# Designing a minibinder for 5-hydroxyisourate hydrolase

The target is 5-hydroxyisourate hydrolase from Pseudomonadota.

Target sequence: MPFRHWISTIALAAASSLAVAAEGSLSVHVLDQQTGTPAADMRVTLEARTGGAWHTIARGTTDADGRIKTLLKADQPLAAGDYRATFHTGDYFSAHHTATFFPEVPVVFHVQDAAQHYHIPLLLSPFGFSTYRGS

Starting binder: GEEEEEEEEEEEEREKKIAKNYIDFAEDTPDEPDAQERRLEVLYELFDVPAKAGNKVSAILIFEFAKKNYSKAGEDAKEIIEKMKKILKKLQ

Co-folded model of the target and the binder:
């Protein structure tokens, strides 16, 4: 009968633990759907809502892969509440000599569990965009 | 001729890189069971762009990746994969 049950220490894969530990509490990823390439050098501003007002708490610029891996560092814990990530898409498209309908794309999101990592993907074109909670 | 073959090979390589970028973007959110269904939906959205543009190589690569890795990603997975297949047949 192969059912011997011992109290076992579950060893989780180090890769999973390292991935969580290596990233900050918030990351973004932007793909330019028109070119099929990552949107590099895009400025992103993060605000938290406190007392009914928005306050800038972080800024970053997407890397060559279209990512900001650590928009909020690990020592900047998220509190539960509302946040606004603003993607500065107008400047991005202007630098690429492309007209756009969107001078910027603000994404307001709610943080319920402050211990989670949050990821905001943006599928971007000059006249449309899609976003969703990456998880 | 040889020039046409070289241009076709260069375009094919560009389409492969585009497909890779799309696949990497769709898999950006690891871990949760619901994430697999979400990734398949994103792959379908990304597949639709090259398919409508007639970029057959990119569309096929995204379809084959989705079929191989996400054909059991929830109850709608078979329907999404079948939609992609029907679209690809129209490109032939």
């Amino acid at each position: 009968m192969p059912f011997r049950h011992w109290i076992s220490t579950i060893a989780l894969a180090a890769a999973s633990s390292l991935a969580v530990a290596a990233e900050g509490s918030l990351s973004v990823h932007v793909l330019d759907q028109q070119t099929g390439t990552p949107a590099a050098d895009m400025r992103v501003t993060l605000e938290a809502r406190t007392g009914g007002a928005w306050h800038t708490i972080a800024r970053g610029t997407t890397d060559a892969d279209g990512r900001i891996k650590t928009l909020l560092k690990a020592d900047q814990p998220l509190a539960a509440g509302d946040y606004r990530a603003t993607f500065h898409t107008g400047d991005y498209f202007s630098a690429h000599h492309t007209a756009t309908f969107f001078p910027e794309v603000p994404v307001v999101f709610h943080v319920q569990d402050a211990a989670q990592h949050y990821h905001i993907p943006l599928l971007l074109s000059p006249f449309g965009f899609s976003t969703y909670r990456g998880s | 001729g040889e020039e046409e073959e070289e241009e076709e090979e260069e375009e094919e390589e560009r389409e492969k890189k585009i497909a890779k970028n799309y696949i990497d973007f769709a898999e950006d959110t690891p871990d949760e069971p619901d994430a697999q269904e979400r990734r398949l939906e994103v792959l379908y959205e990304l597949f639709d762009v090259p398919a409508k543009a007639g970029n057959k190589v990119s569309a096929i690569l995204i379809f084959e990746f989705a079929k191989k890795n996400y054909s059991k990603a929830g109850e709608d997975a078979k329907e999404i994969i079948e939609k992609m297949k029907k679209i690809l047949k129209k490109l032939q």

All structures and outcomes here are computed predictions, not experimental measurements.

## 1. F25N + L46Q

What happens when two hydrophobic binder residues become amides? Phe25, in helix 1, lies against target His29, Val30, Leu31, Pro121, Leu122 and Leu123. Leu46, in helix 2, also touches target Leu123.

Result: Predicted binding is reduced relative to the starting design, which remains the reference. The variant cannot be placed reliably on the target. Polar side chains probably suit this largely nonpolar patch poorly.

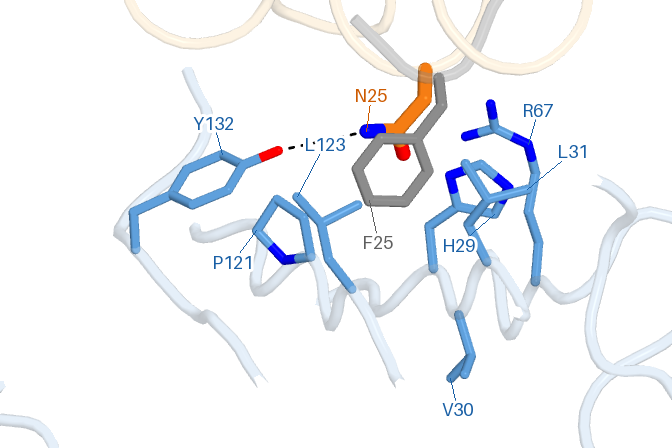
F25N near target His29, Leu31, Pro121 and Leu123, with the old side chain gray, the new one orange and target residues blue. In every panel, a dashed line is a polar contact in that particular model; the description keeps to bonds found in a majority of the models.

## 2. Y22F + F25L

What if Phe25 shrinks and Tyr22 loses its hydroxyl? In helix 1, Tyr22 touches target Leu31 and Gly36 and hydrogen-bonds to the Gln33 backbone.

Result: Predicted binding is essentially unchanged, and the reference stays. Phe22 keeps the packing without the hydrogen bond. Leu25 covers much of the old patch, missing target Val30 and Leu122, and its backbone bonds to target Tyr132. Retained hydrophobic contact may explain the tie, though the mutations could offset each other.

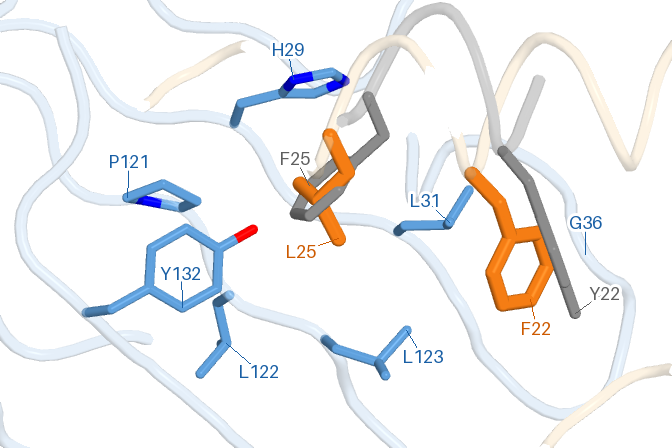
Y22F + F25L near target His29, Leu31, Gly36 and Leu123.

## 3. R38I

How does isoleucine compare with Arg38, which rests on target Tyr132 from helix 2?

Result: The variant scores above the reference and replaces it. Ile38 has no lasting target contact, but binder Glu45 gains a hydrogen bond to target Tyr132, and binder Val49 reaches target Gln33. The benefit seems indirect: removing the long arginine may let neighbors settle.

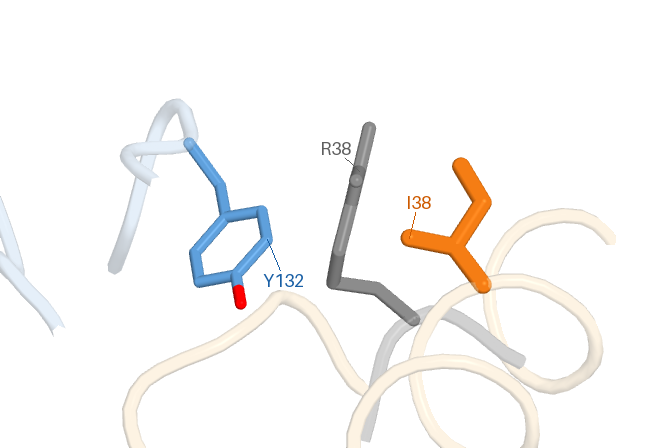
R38I beside target Tyr132.

## 4. E45Q

Does the charge on Glu45 matter? This helix 2 residue touches target Leu123 and hydrogen-bonds to Ser130 and Tyr132.

Result: The mutation is predicted to impair binding and is dropped. Gln45 keeps only the bond to target Ser130. The amide may fit here less well, though one substitution cannot show that charge is required.

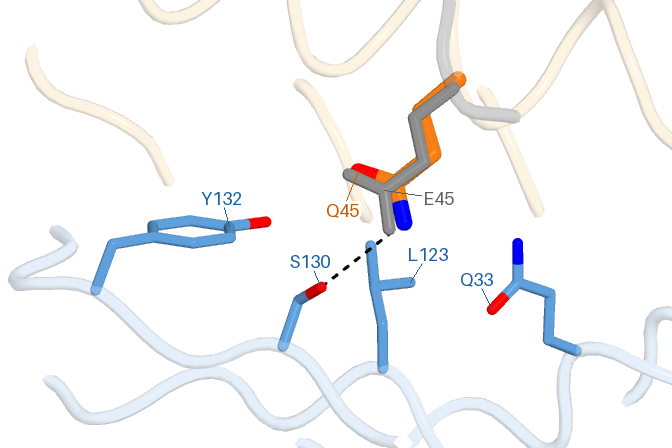
E45Q near target Leu123, Ser130 and Tyr132.

## 5. L46N + V49I

What follows from making Leu46 polar and enlarging Val49? These helix 2 residues touch target Leu123 and Gln33, respectively.

Result: Predicted binding is sharply reduced, so the reference stands. Asn46 bonds to target Gln33, which Ile49 also touches, but binder positions 45 and 46 both lose target Leu123. Uncovering that leucine is a plausible cause, although neither mutation is tested alone.

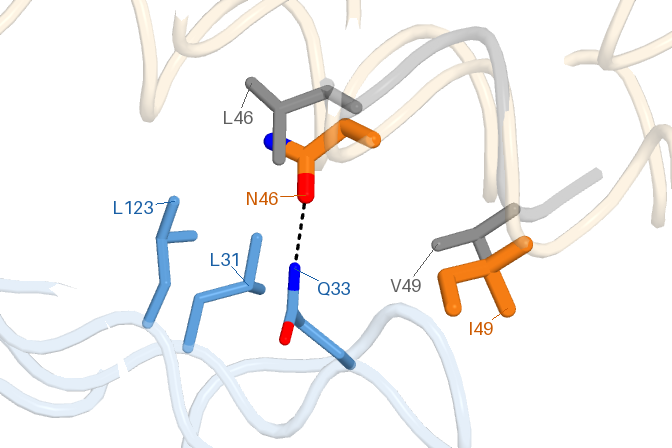
L46N + V49I near target Leu31, Gln33 and Leu123.

## 6. Y22F + V49T

What if one hydroxyl goes and another arrives? Binder Tyr22 bonds to the backbone of target Gln33, while binder Val49 rests against that glutamine.

Result: The pair is predicted to boost binding and joins R38I in the reference. Phe22 still touches target Leu31 and Gly36. Thr49, shaped much like valine, keeps its packing and adds a hydrogen bond to target Gln33. That may help, but the credit belongs to the pair, which also loses binder Glu45's bond to target Tyr132.

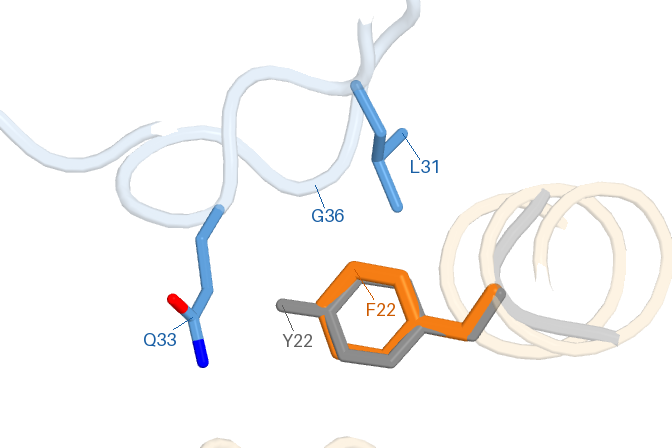
Y22F near target Leu31, Gln33 and Gly36, with the old binder overlaid on the new pose.

## 7. T29I + L91M

What do mutations in a loop and in helix 4 do together? Loop residue Thr29 touches target Tyr132, and its backbone bonds to Ser135. Binder Leu91 has no stable target contact.

Result: Predicted binding is improved, and both mutations enter the reference. Ile29 stays on target Tyr132 without the backbone bond, while Met91 makes no lasting contact. A more hydrophobic partner may suit the tyrosine ring, but the two effects are not separated.

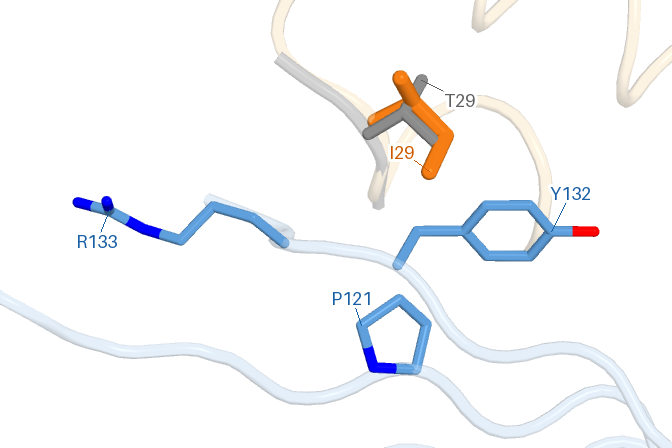
T29I near target Pro121, Tyr132 and Arg133, with the old binder overlaid on the new pose.

## 8. D28H

Can histidine stand in for Asp28 in helix 1? The aspartate hydrogen-bonds to target His29 and His119, touches Pro121, forms a salt bridge with Arg67 and makes a backbone bond with Ser135.

Result: The variant scores far below the reference and is discarded. His28 touches and hydrogen-bonds to target Arg67, but the rest of the network disappears. A bulky, mostly neutral ring probably cannot replace a compact carboxylate here.

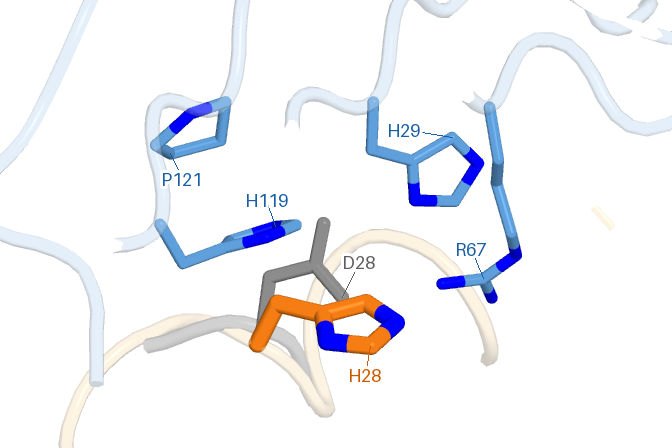
D28H near target His29, Arg67, His119 and Pro121.

## 9. E45D

What does shortening Glu45 do? In the current reference it contacts target Leu123 and bonds to both Ser130 and Tyr132.

Result: The mutation is predicted to be harmless but brings no gain, so Glu45 stays. Asp45 only grazes target Gln33. The glutamate's hydrogen bonds apparently contribute little overall.

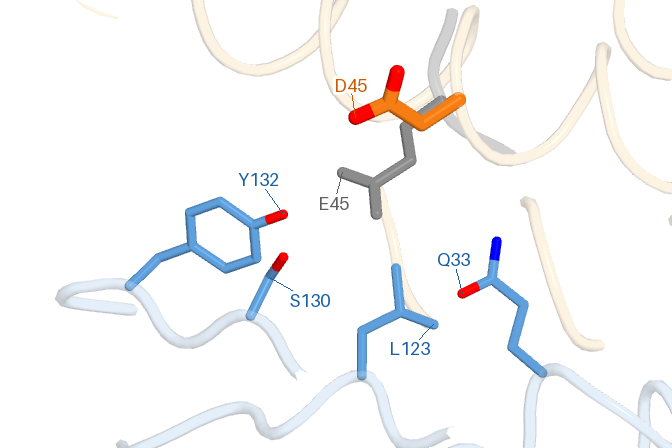
E45D near target Gln33, Leu123, Ser130 and Tyr132.

## 10. N21F

How does an aromatic ring fare in place of Asn21, which bonds from helix 1 to the backbone of target Gly36?

Result: It is predicted to diminish binding greatly and is not kept. Phe21 lies on target Thr37 and Pro38 but cannot make the hydrogen bond. Binder Phe25 and Asp28 also lose contacts, suggesting that the ring disturbs the seating of helix 1.

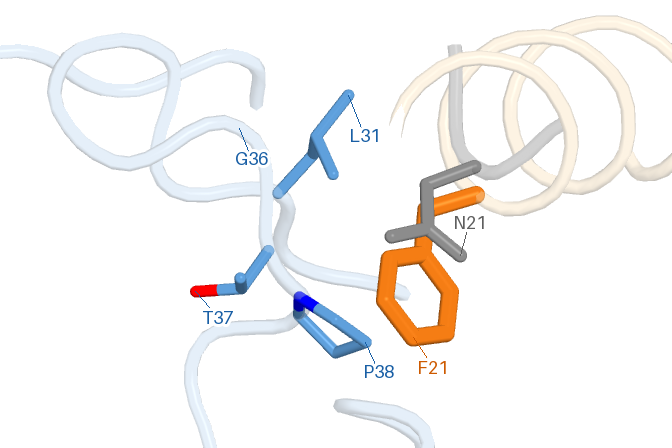
N21F near target Gly36, Thr37 and Pro38.

## 11. E45V

What if small, nonpolar valine replaces binder Glu45 beside target Leu123, Ser130 and Tyr132?

Result: The variant scores level with the reference, which is retained. Val45 merely brushes target Gln33 and Leu123, so neither charge nor hydrogen bonding seems essential here. The contacts do not explain why glutamine fared worse on an earlier reference.

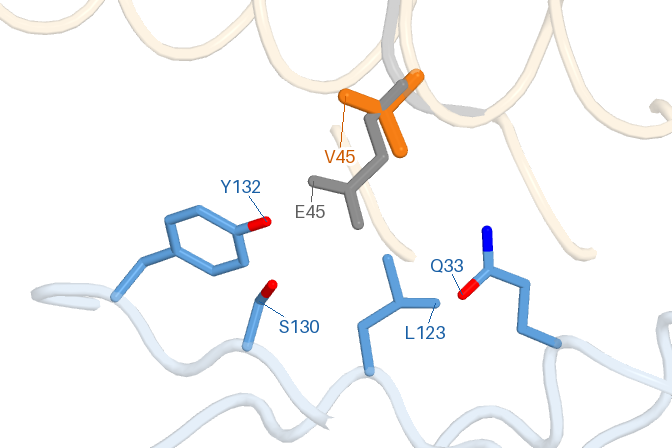
E45V near target Gln33, Leu123, Ser130 and Tyr132.

## 12. L61Q

Does polarity matter at Leu61, a helix 3 residue without persistent target contact?

Result: Predicted binding is about the same, and Leu61 stays. Gln61 does not engage the target either, which probably explains the indifference.

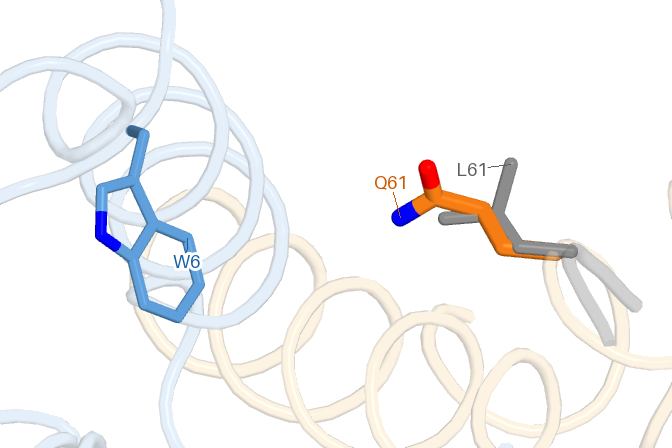
L61Q with target Trp6.

## 13. D24T + F25M

What happens when two neighbors in helix 1 change? Asp24 only skims target His29 and Arg67. Phe25 now contacts target His29, Leu31, Pro121, Leu122, Leu123 and Tyr132.

Result: The pair is predicted to be very harmful and is rejected. Thr24 remains marginal. Met25 bonds to target Tyr132 through its backbone but no longer packs against it or Leu122, and binder Asp28 and Glu45 lose packing too. Since Leu25 made similar contacts in a tolerated variant, losing the ring may not be the whole cause. Removing a negative charge near target Arg67 could contribute.

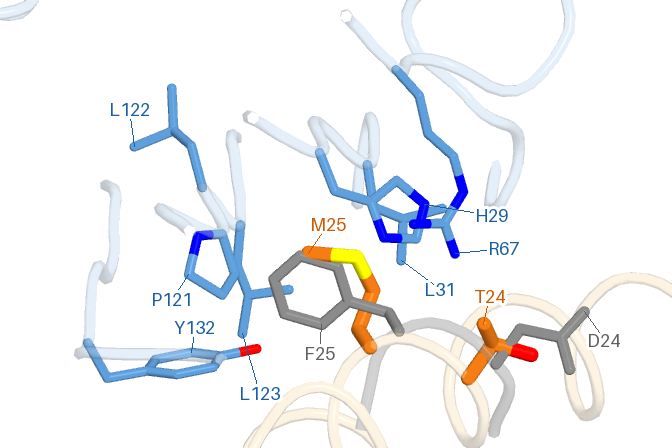
D24T + F25M near target His29, Arg67, Leu122 and Tyr132.

## 14. L61I

Does side-chain branching matter at binder Leu61, which has no regular partner on the target?

Result: Predicted binding is effectively unchanged, as is the reference. Ile61 likewise forms no lasting contact, consistent with a position that contributes little to the interface.

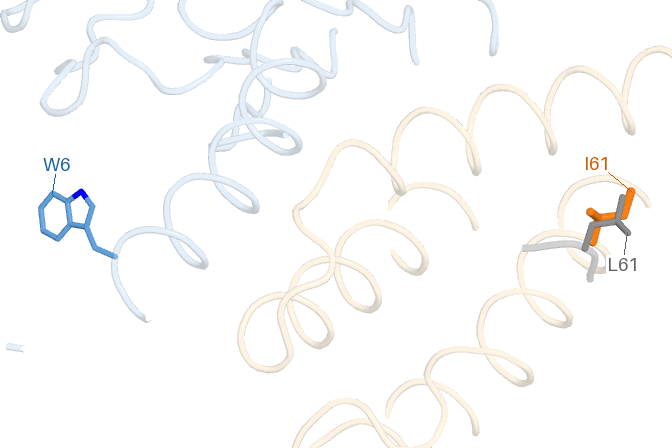
L61I with target Trp6.

## 15. D28E

Can a longer acid take the place of binder Asp28 among target His29, Arg67, His119 and Pro121?

Result: Glutamate is predicted to impair binding, though less than histidine, and Asp28 stays. Glu28 preserves the salt bridge and hydrogen bonds but loses contact with target Pro121. Charge alone appears insufficient, as the extra methylene may spoil a close fit.

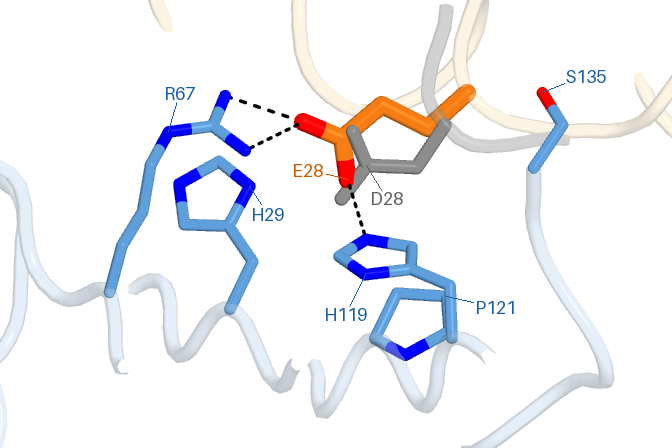
D28E near target His29, Arg67, His119, Pro121 and Ser135.

## 16. I29P + E45Q

What does a loop proline do alongside glutamine at position 45? Binder Ile29 and Glu45 both contact target Tyr132, and Glu45 also reaches Leu123 and Ser130.

Result: The variant scores below the reference and is set aside. The binder shifts, Pro29 loses steady contact and Gln45 retains only target Ser130. Binder Asp28 and Thr49 each give up a hydrogen bond. Proline may constrain the loop, but E45Q was already unfavorable alone and could account for the decline.

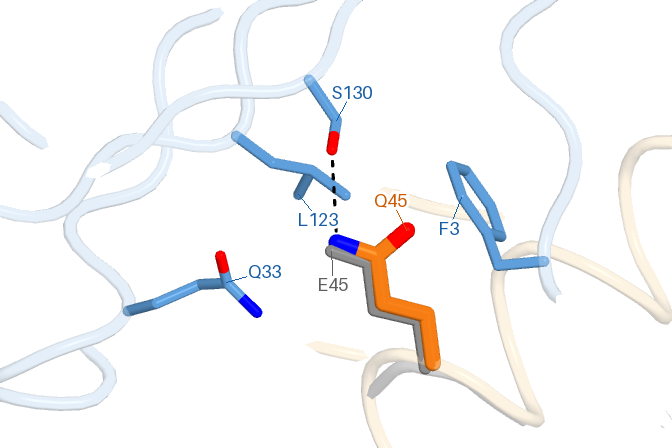
E45Q near target Gln33, Leu123 and Ser130, with the old binder overlaid on the new pose.

## 17. F25N

What does asparagine do on its own in place of binder Phe25, which spans the target patch from Leu31 to Pro121 and Leu123?

Result: Predicted binding is severely reduced, and the reference holds. No reliable pose emerges. With the mutation isolated, the likely lesson is that this patch needs a substantial hydrophobic side chain.

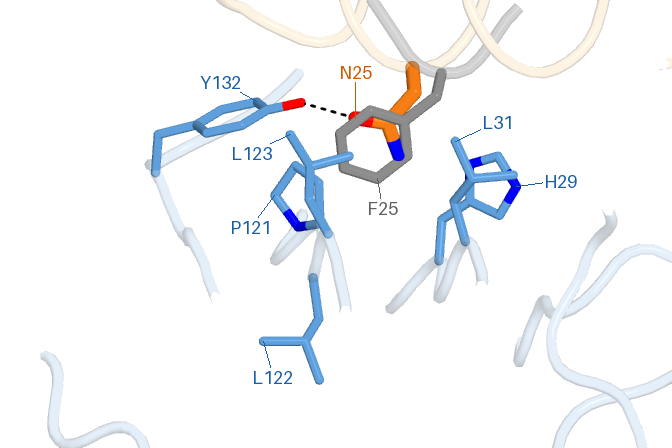
F25N near target His29, Leu31, Pro121, Leu123 and Tyr132.

## 18. F22T + E45H

What if a ring leaves helix 1 and another enters helix 2? Binder Phe22 covers target Leu31 and Gly36, while binder Glu45 contacts target Leu123, Ser130 and Tyr132.

Result: The pair is predicted to diminish binding and is not adopted. Thr22 hardly reaches target Leu31, while His45 touches target Leu123 and bonds to Gln33. The binder shifts, and its Phe25 and Asp28 lose contacts despite new ones nearby. Lost aromatic packing is a plausible cause, but histidine may share the blame.

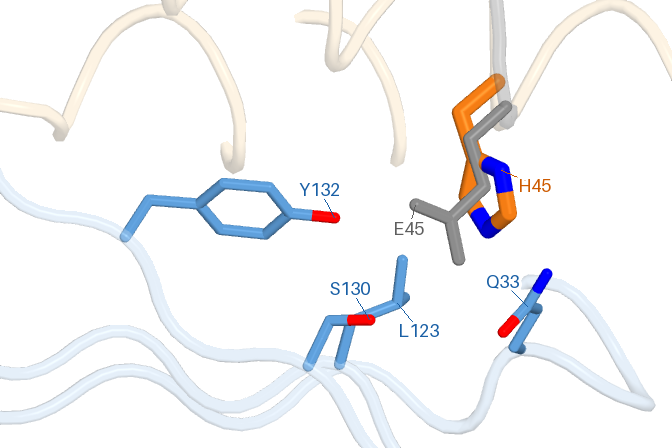
E45H near target Gln33, Leu123, Ser130 and Tyr132.

## What this target wants

The best design is variant 7, carrying Y22F + T29I + R38I + V49T + L91M. It scores far above the start, with a confidently modelled interface.

Final binder: GEEEEEEEEEEEEREKKIAKNFIDFAEDIPDEPDAQEIRLEVLYELFDTPAKAGNKVSAILIFEFAKKNYSKAGEDAKEIIEKMKKILKKMQ

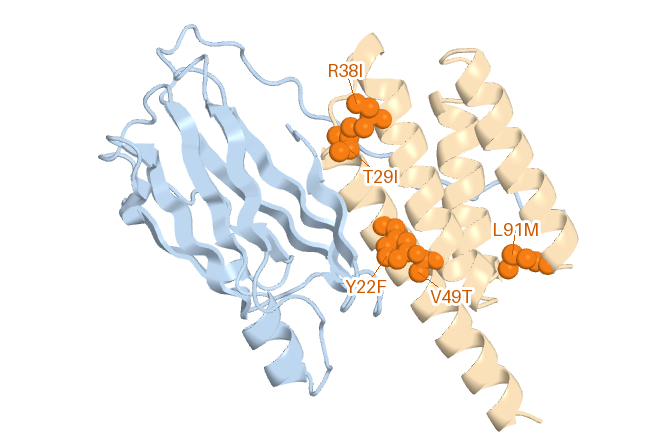
The final complex, with the target pale blue, the binder pale orange and side chains that differ from the start as orange spheres.

The predictions favor an interface carried mainly by binder helix 1. Position 25 needs hydrophobic bulk against target Leu31, Pro121 and Leu123, with phenylalanine the best-supported choice and leucine tolerated in one pairing. Position 28 prefers a short acid among target His29, Arg67 and His119. Asn21 suits the backbone of target Gly36, and an aromatic ring at position 22 covers target Leu31.

Around this core, the models favor binder Leu46 on target Leu123, Thr49 on target Gln33 and Ile29 on target Tyr132, although the evidence for each comes from paired mutations. Isoleucine is preferred to arginine at binder position 38. Position 45 accepts glutamate, aspartate or valine, and position 61 tolerates both substitutions tried.

The predictions argue against asparagine at binder position 25, histidine or glutamate at 28, phenylalanine at 21 and glutamine at 45. Less directly, they also disfavor polar replacements for Leu46 and the D24T + F25M pair.